Interface mutations in a minibinder against a phage tail assembly chaperone-like protein

The target is a phage tail assembly chaperone-like domain-containing protein from Gammaproteobacteria.

Target sequence: MEIPAEELIKMKWFSVRSLRDKLIVGTDYTQVRDSPLNEEKIQEFSTYRQALRDLPASTDNPDEIVWPVKPE

Starting sequence of the 90-residue minibinder: SQKKLIEYGDELLEKIKNVPNDELAKAVRKEARKIIKEKGLSNKEAIDFAYIFMVQALLIYRAKGMEERMDIIMKGALDVVVELQLKLNQ

Predicted structure:
């Protein structure tokens, strides 16, 4: 069976969006009103989350995705 | 050429061929992980295997008009891909 390149690219994008969503959800606790973090750390996570949201628009090639570094 | 990974995808399709839909996503994850372990695939090879399998399942089950079964298989395989991607990003 031959694997069409276009379908493979679509699967890679599904994976990128799924991982991005998991990473965003996993940091929701940093953005709630009663977050345990100081203001500087809240902002670091906010910047990280925005970088994640911007990933699909950053390139036409899913192999070029550079994942932002999660704040500690 | 990813001919060997295509063969592994065919093996996975056969293993899940008769699994009912309500058990199917779990079976896909289980059998995919078994193939990854048994064939000694690196994490990168395992991700490529899963992508290839997702396309194979799409082409086969879409041609049969079995859209629900196709969606369930795709979700099961995607779970494996995301799991492996998390390992690579740590």
């Amino acid at each position: 069976m031959e694997i069409p390149a276009e379908e493979l690219i679509k699967m890679k994008w599904f994976s990128v969006r799924s991982l991005r969503d998991k990473l965003i959800v996993g940091t929701d606790y940093t953005q709630v009103r009663d977050s345990p973090l100081n203001e500087e750390k809240i902002q670091e996570f906010s910047t990280y989350r925005q970088a994640l949201r911007d990933l699909p628009a950053s390139t036409d090639n899913p192999d070029e995705i550079v994942w932002p570094v999660k704040p500690e | 050429s990813q001919k060997k990974l295509i063969e592994y995808g065919d093996e996975l399709l056969e293993k899940i061929k008769n699994v009912p839909n309500d058990e199917l996503a779990k079976a896909v994850r289980k059998e995919a992980r078994k193939i990854i372990k048994e064939k000694g695939l690196s994490n990168k090879e395992a991700i490529d295997f899963a992508y290839i399998f997702m396309v194979q399942a799409l082409l086969i089950y879409r041609a049969k008009g079995m859209e629900e079964r196709m969606d369930i298989i795709m979700k099961g395989a995607l779970d494996v891909v995301v799991e492996l991607q998390l390992k690579l990003n740590q």

All structures and effects on binding described here come from computed models of the complex and their scoring, not from measurement.

The first design combines Met74→Ile and Leu86→Glu, both in binder helix 4, and scores far above the starting sequence. Ile74 keeps the methionine's contact with target Met11 and also reaches target Phe14. Glu86 lies against target Leu19, as the leucine did, and its carboxylate adds a salt bridge to target Lys22. In helix 3, binder Leu58 and Leu59 gain contacts with target Met11 and Met1, respectively. Both the broader nonpolar packing and the charge pair are plausible contributors, but this comparison cannot separate them. The design becomes the template, the best sequence so far and the one on which further mutations are made.

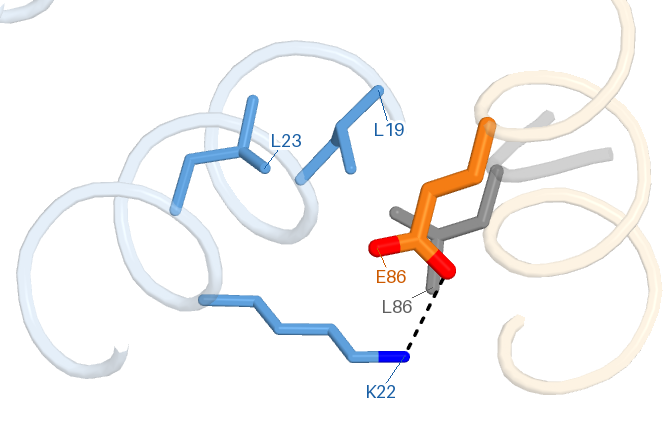
Leu86→Glu is shown with the old side chain in gray, the new one in orange, and target Leu19, Lys22 and Leu23 in blue. Dashes in these pictures mark polar contacts in a single prediction; the discussion ignores those that don't recur across predictions.

Ile6→Met, in helix 1, scores about level with the template. The isoleucine touches target Ile3, and the longer methionine extends to target Met1 as well. The added contact brings no evident benefit, perhaps because a flexible side chain gains little from meeting the very end of the target chain. The template keeps Ile6.

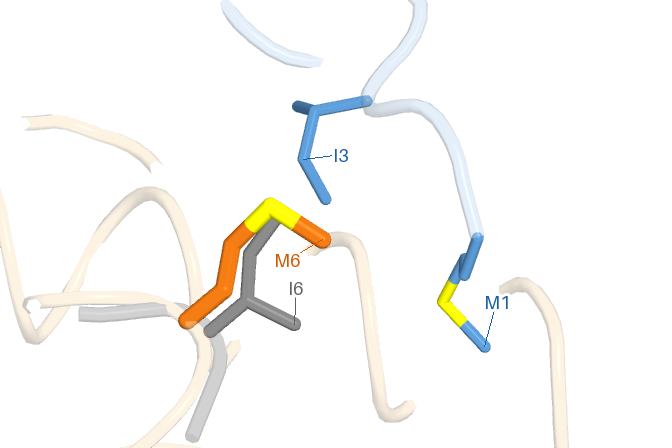
Ile6→Met is shown beside target Met1 and Ile3.

With Ile74→Leu, the binder is predicted to bind more weakly than the template. Leucine retains the contact with target Met11 but loses the one with Phe14. The two side chains are equal in size and similarly hydrophobic, so the difference probably lies in shape, with isoleucine's branch near the backbone fitting better beside the aromatic ring. Ile74 stays.

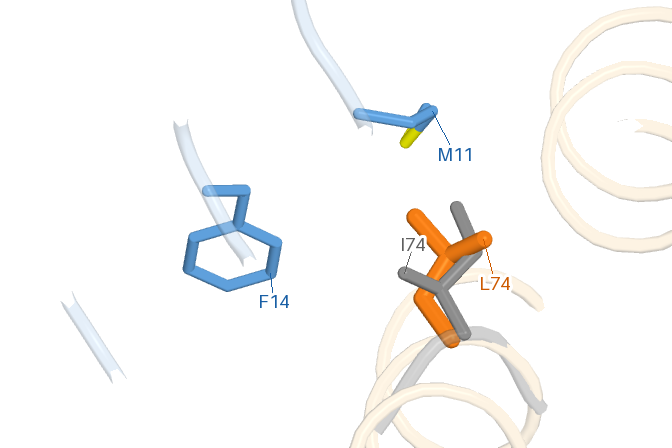
Ile74→Leu is shown with target Met11 and Phe14.

The pair Ile52→Met and Gln56→Arg, in helix 3, scores far below the template. Each position keeps its partner, 52 against target Ile3 and 56 against target Met1. The losses appear elsewhere, as binder Leu58 parts from target Glu7 and binder Ile60 from target Met1. Longer side chains, one of them charged, may disturb how the target's N-terminal segment lies along helix 3, although neither mutation can be blamed individually. Both are discarded.

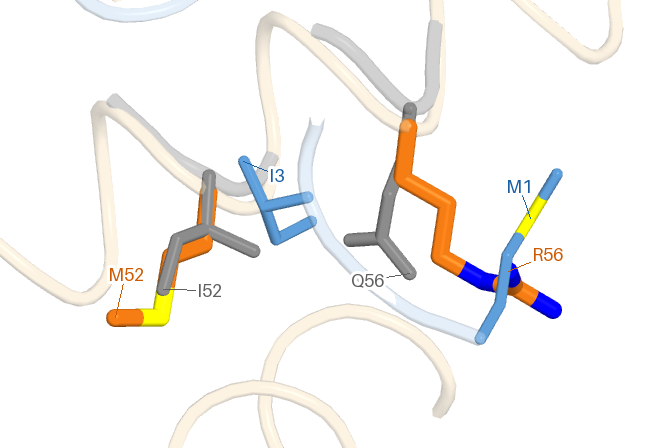
Ile52→Met and Gln56→Arg appear with target Met1 and Ile3.

Tyr51→Leu, also in helix 3, gives a design that is predicted to bind more tightly than the template. The tyrosine touches target Leu8, Met11, Lys12 and Ser15 and forms a hydrogen bond to that serine, whereas leucine reaches only Met11 and Lys12. Around it, binder Val55 gains a contact with target Met11 and binder Val81 with target Ser15, while binder Ile74 moves off Met11. One interpretation is that removing the bulky ring lets neighboring residues settle against the target helix, which outweighs the lost hydrogen bond. Leu51 enters the template.

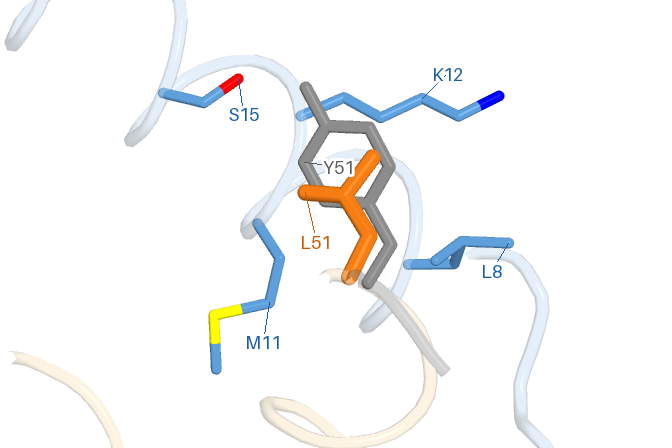
Tyr51→Leu is shown among target Leu8, Met11, Lys12 and Ser15.

Leu78→Asn, in helix 4, scores above this updated template. The leucine rests against target Phe14, Ser15 and Ser18 but offers nothing to the serine hydroxyls. Asparagine stays in contact with Phe14 and Ser15, and its amide forms hydrogen bonds to Ser15 and Ser18. Binder Met54 now also meets target Phe14, and binder Ile74 returns to target Met11. The gain could reflect the polar pairing, the closer fit that a smaller side chain allows, or both. Asn78 is carried forward.

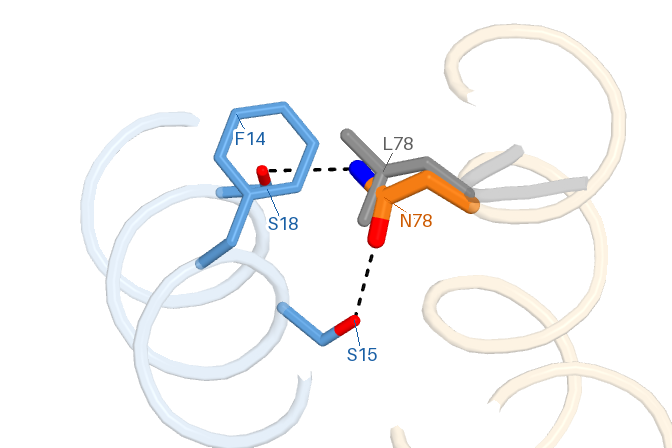
Leu78→Asn is drawn with target Phe14, Ser15 and Ser18.

A design carrying Arg62→Lys in helix 3 and Val81→Glu in helix 4 scores below the template. Arg62 only grazes target Glu7, and the lysine has no consistent partner. Glu81 replaces the valine's packing against target Ser15 with a hydrogen bond, while binder Asn78 loses its own bond to that serine, which suggests competition for the hydroxyl. Binder Met54 and Leu58 also lose touch with target Phe14 and Glu7, respectively. The share of each mutation is unresolved, and neither is kept.

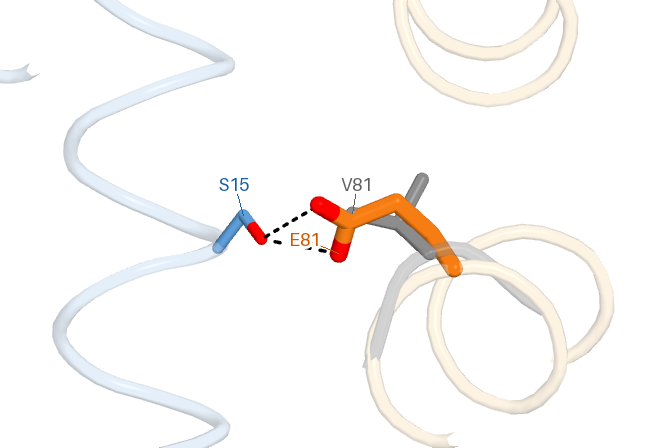
Val81→Glu is shown next to target Ser15.

Weaker binding is predicted when Leu59→Val in helix 3 is combined with Gln85→Arg in helix 4. The shorter valine still reaches target Met1 and Pro4. Arg85 gives up the glutamine's packing against target Leu19 and forms a hydrogen bond to target Ser15, and the bond from binder Asn78 to that serine again disappears. The exchange may be a poor one, but reduced bulk at position 59 could also contribute. The template is unchanged.

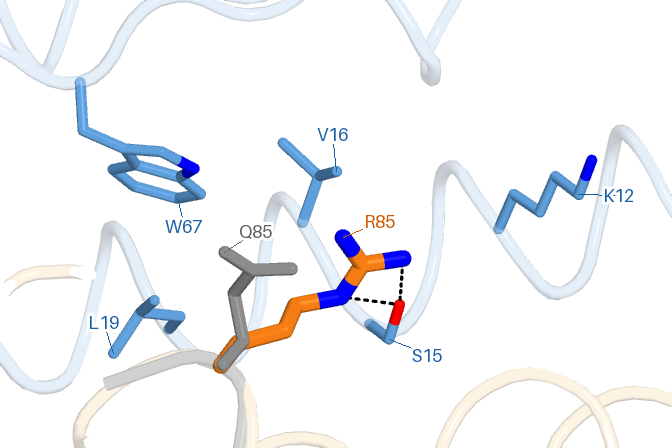
Gln85→Arg appears with target Lys12, Ser15, Val16, Leu19 and Trp67.

Ala27→Val in helix 2, together with the reversion Glu86→Leu, scores below the template. Position 27 makes no lasting contact with the target as either residue. Leu86 touches target Leu19 and Lys22 but cannot form the glutamate's salt bridge. That loss is the more visible explanation, although an effect of Val27 on the binder's own fold is not excluded. Neither mutation is retained.

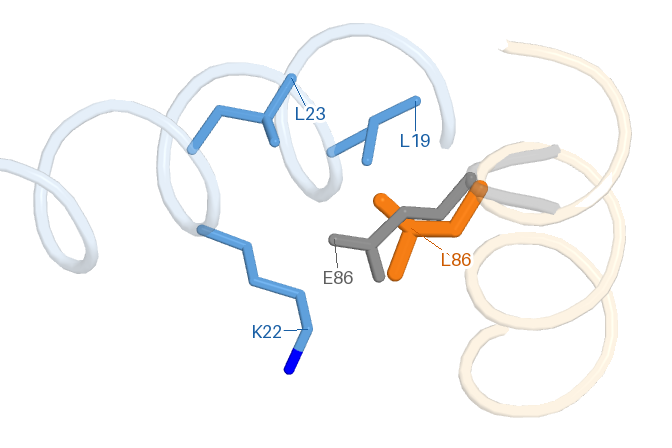
Glu86→Leu is shown with target Leu19, Lys22 and Leu23.

Glu86→Leu on its own is also predicted to bind more weakly than the template. The leucine preserves the packing against target Leu19, and the salt bridge to target Lys22 is gone. This comparison isolates position 86 and supports the inference that a polar partner for the lysine is worth more than a purely hydrophobic side chain. It also suggests that Glu86 supplies part of the gain in the first design. Glu86 remains.

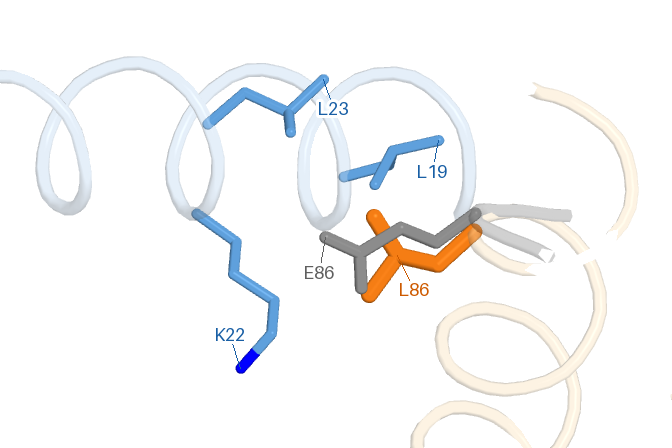
The single mutation Glu86→Leu is drawn beside target Leu19, Lys22 and Leu23.

Val55→Met, in helix 3, puts the score far below that of the template. The valine sits among target Ile3, Glu7, Leu8 and Met11, where the N-terminal loop joins the helix. Methionine loses Leu8, and the disturbance spreads: binder Ile6 separates from target Ile3, and binder Leu58 from target Glu7 and Met11. The site appears to be sized for a short side chain, so that a longer one props the surfaces apart even though it is hydrophobic. Val55 is kept.

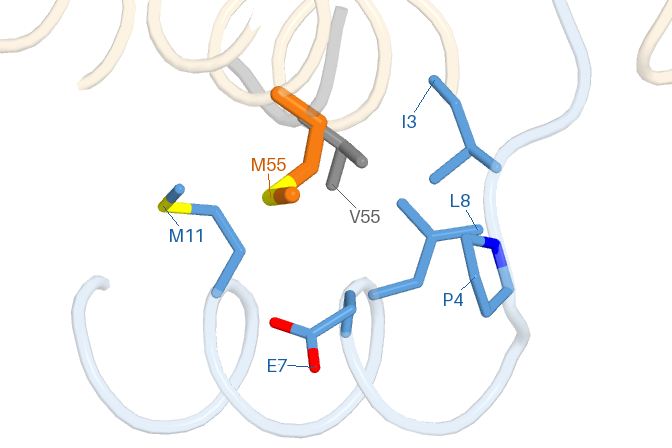
Val55→Met is shown among target Ile3, Pro4, Glu7, Leu8 and Met11.

The Asn78→Met design scores below the template. Methionine touches target Phe14, Ser15 and Ser18, much as the original leucine did, and the hydrogen bonds to the serines are lost. Binder Met54 also leaves target Phe14, and binder Val81 leaves target Ser15. These neighboring losses suggest that a larger residue at 78 holds the binder away from the target helix. The mutation is dropped.

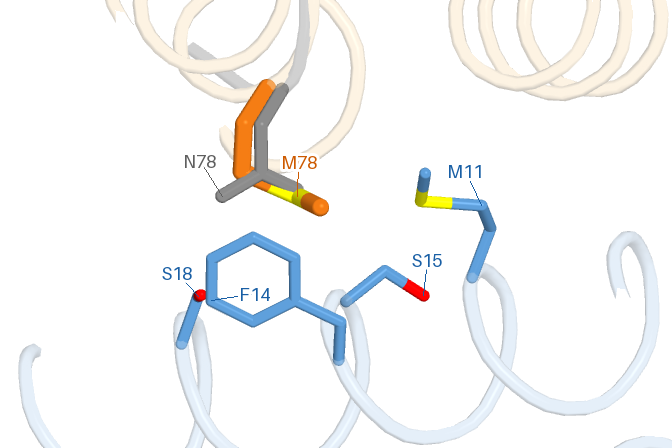
Asn78→Met appears with target Met11, Phe14, Ser15 and Ser18.

Glu86→Gln leaves predicted binding essentially unchanged. Glutamine lies against target Leu19 as glutamate does, and it replaces the salt bridge to target Lys22 with a hydrogen bond. Taken with the lower score for leucine, this implies that the position benefits from a polar tip that reaches the lysine but does not require a negative charge. The template retains Glu86.

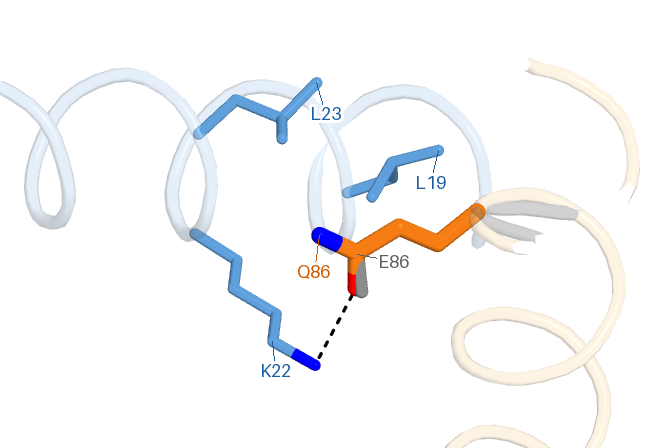
Glu86→Gln is shown with target Leu19, Lys22 and Leu23.

Asn78→Val scores on a par with the template. Valine keeps the contacts with target Phe14 and Ser15, but its side chain cannot form hydrogen bonds to Ser15 or Ser18, so those bonds appear dispensable. Asparagine and valine are both smaller than leucine and methionine, which makes compactness the simplest explanation for the preference at this position. Asn78 stays in place.

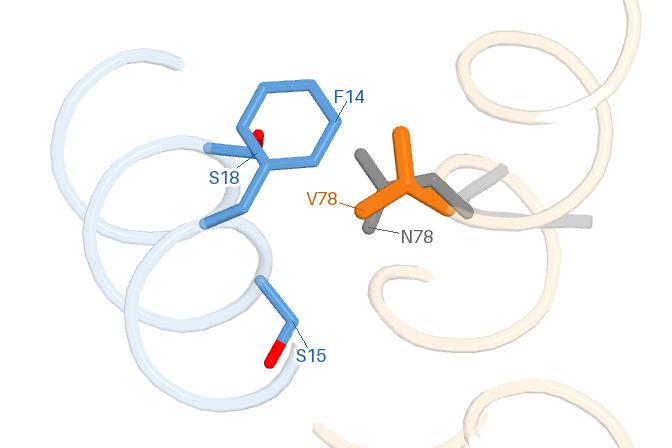
Asn78→Val is drawn beside target Phe14, Ser15 and Ser18.

With Leu51→Thr and Asn78→His together, the binder is predicted to bind much more weakly than the template. Thr51 keeps target Met11 but trades Lys12 for Leu8. His78 still touches target Phe14 and Ser15 and bonds to Ser18, though the hydrogen bond to Ser15 is lost. Binder Met54 loses target Phe14, and binder Leu58 loses target Glu7 and Met11. A poor fit of the imidazole ring would agree with the size preference at 78, but the small, polar threonine may also cover Met11 less well than leucine. The two effects cannot be separated, and neither mutation is adopted.

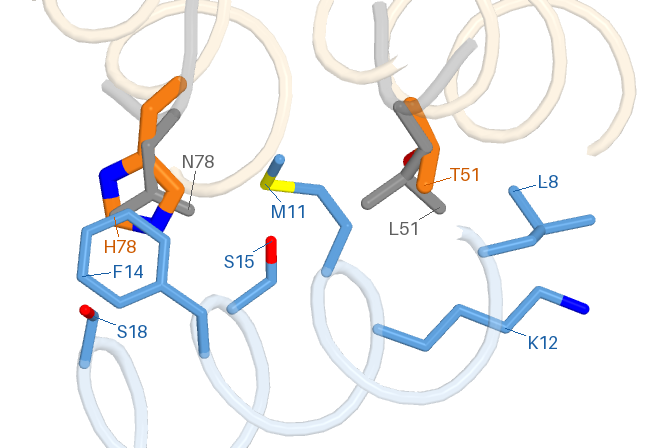
Leu51→Thr and Asn78→His are shown with target Leu8, Met11, Lys12, Phe14, Ser15 and Ser18.

Met54→Trp with Ile60→Val, both in helix 3, scores far below the template. Tryptophan contacts target Met11 and Phe14, as the methionine does, while Val60 only just reaches target Met1, against which the isoleucine packs. Binder Val82 gains target Ser15, but binder Val55 loses target Leu8 and Met11, and binder Leu58 loses target Glu7. The large indole may wedge helix 3 away from the target, and the shorter residue at 60 may loosen the hold on its N-terminus. Neither is tested alone, and the template stands.

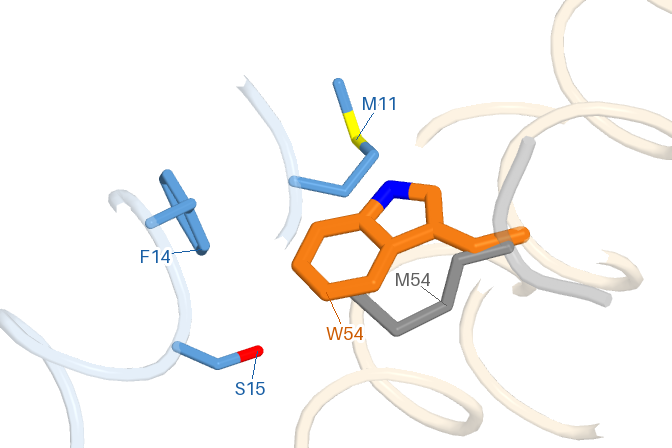
Met54→Trp appears with target Met11, Phe14 and Ser15.

Leu51→Ile makes no appreciable difference to the score. Isoleucine meets the same target residues as leucine, Met11 and Lys12, so a medium-sized aliphatic side chain seems to serve with either branching pattern. Binder Leu58 loses target Glu7 and binder Val81 loses target Ser15 without evident cost, which cautions against treating either loss alone as the cause of a lower score in other designs. Leu51 is retained.

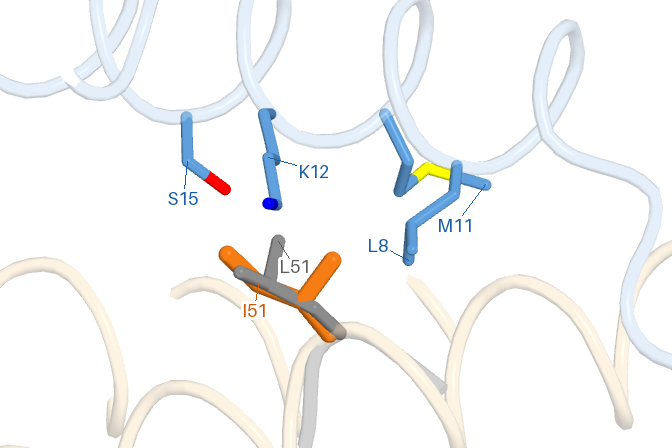
Leu51→Ile is shown among target Leu8, Met11, Lys12 and Ser15.

The best design overall is the template carrying Tyr51→Leu, Met74→Ile, Leu78→Asn and Leu86→Glu. It scores far above the starting sequence, and its interface is predicted with confidence.

Final sequence: SQKKLIEYGDELLEKIKNVPNDELAKAVRKEARKIIKEKGLSNKEAIDFALIFMVQALLIYRAKGMEERMDIIIKGANDVVVELQEKLNQ

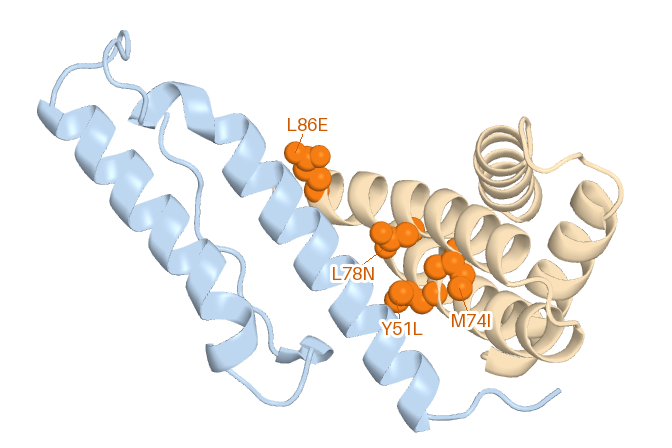
The whole final complex is shown with the target in pale blue, the binder in pale orange, and the side chains that differ from the start as orange spheres.

Against this target, the predictions favor a closely fitted, largely nonpolar surface over the N-terminal segment and around Met11 and Phe14. Binder Leu51, Met54, Val55, Leu58 and Ile74 surround target Met11, while binder Ile6, Ile52, Gln56, Leu59 and Ile60 cover target Met1, Ile3 and Pro4. Position 55 strongly favors valine over the longer methionine, position 51 takes leucine or isoleucine in preference to tyrosine, and position 74 favors isoleucine over leucine. Farther along binder helix 4, the models favor a compact residue at 78, asparagine or valine, facing target Phe14 and Ser15, and glutamate or glutamine at 86, lying against target Leu19 with its polar end on Lys22. Binder Val81, Val82, Gln85 and Asn89 complete the interface over target Ser15, Ser18, Leu19 and Trp67.

The predictions argue against extra bulk at binder positions 51, 55 and 78, and against leucine at 86. On the weaker evidence of paired mutations, they also disfavor tryptophan at 54, longer side chains at 52 and 56, and charged residues at 81 or 85 directed at target Ser15. Overall, they favor side chains that let their neighbors stay seated on the target over those that merely add a contact or hydrogen bond of their own.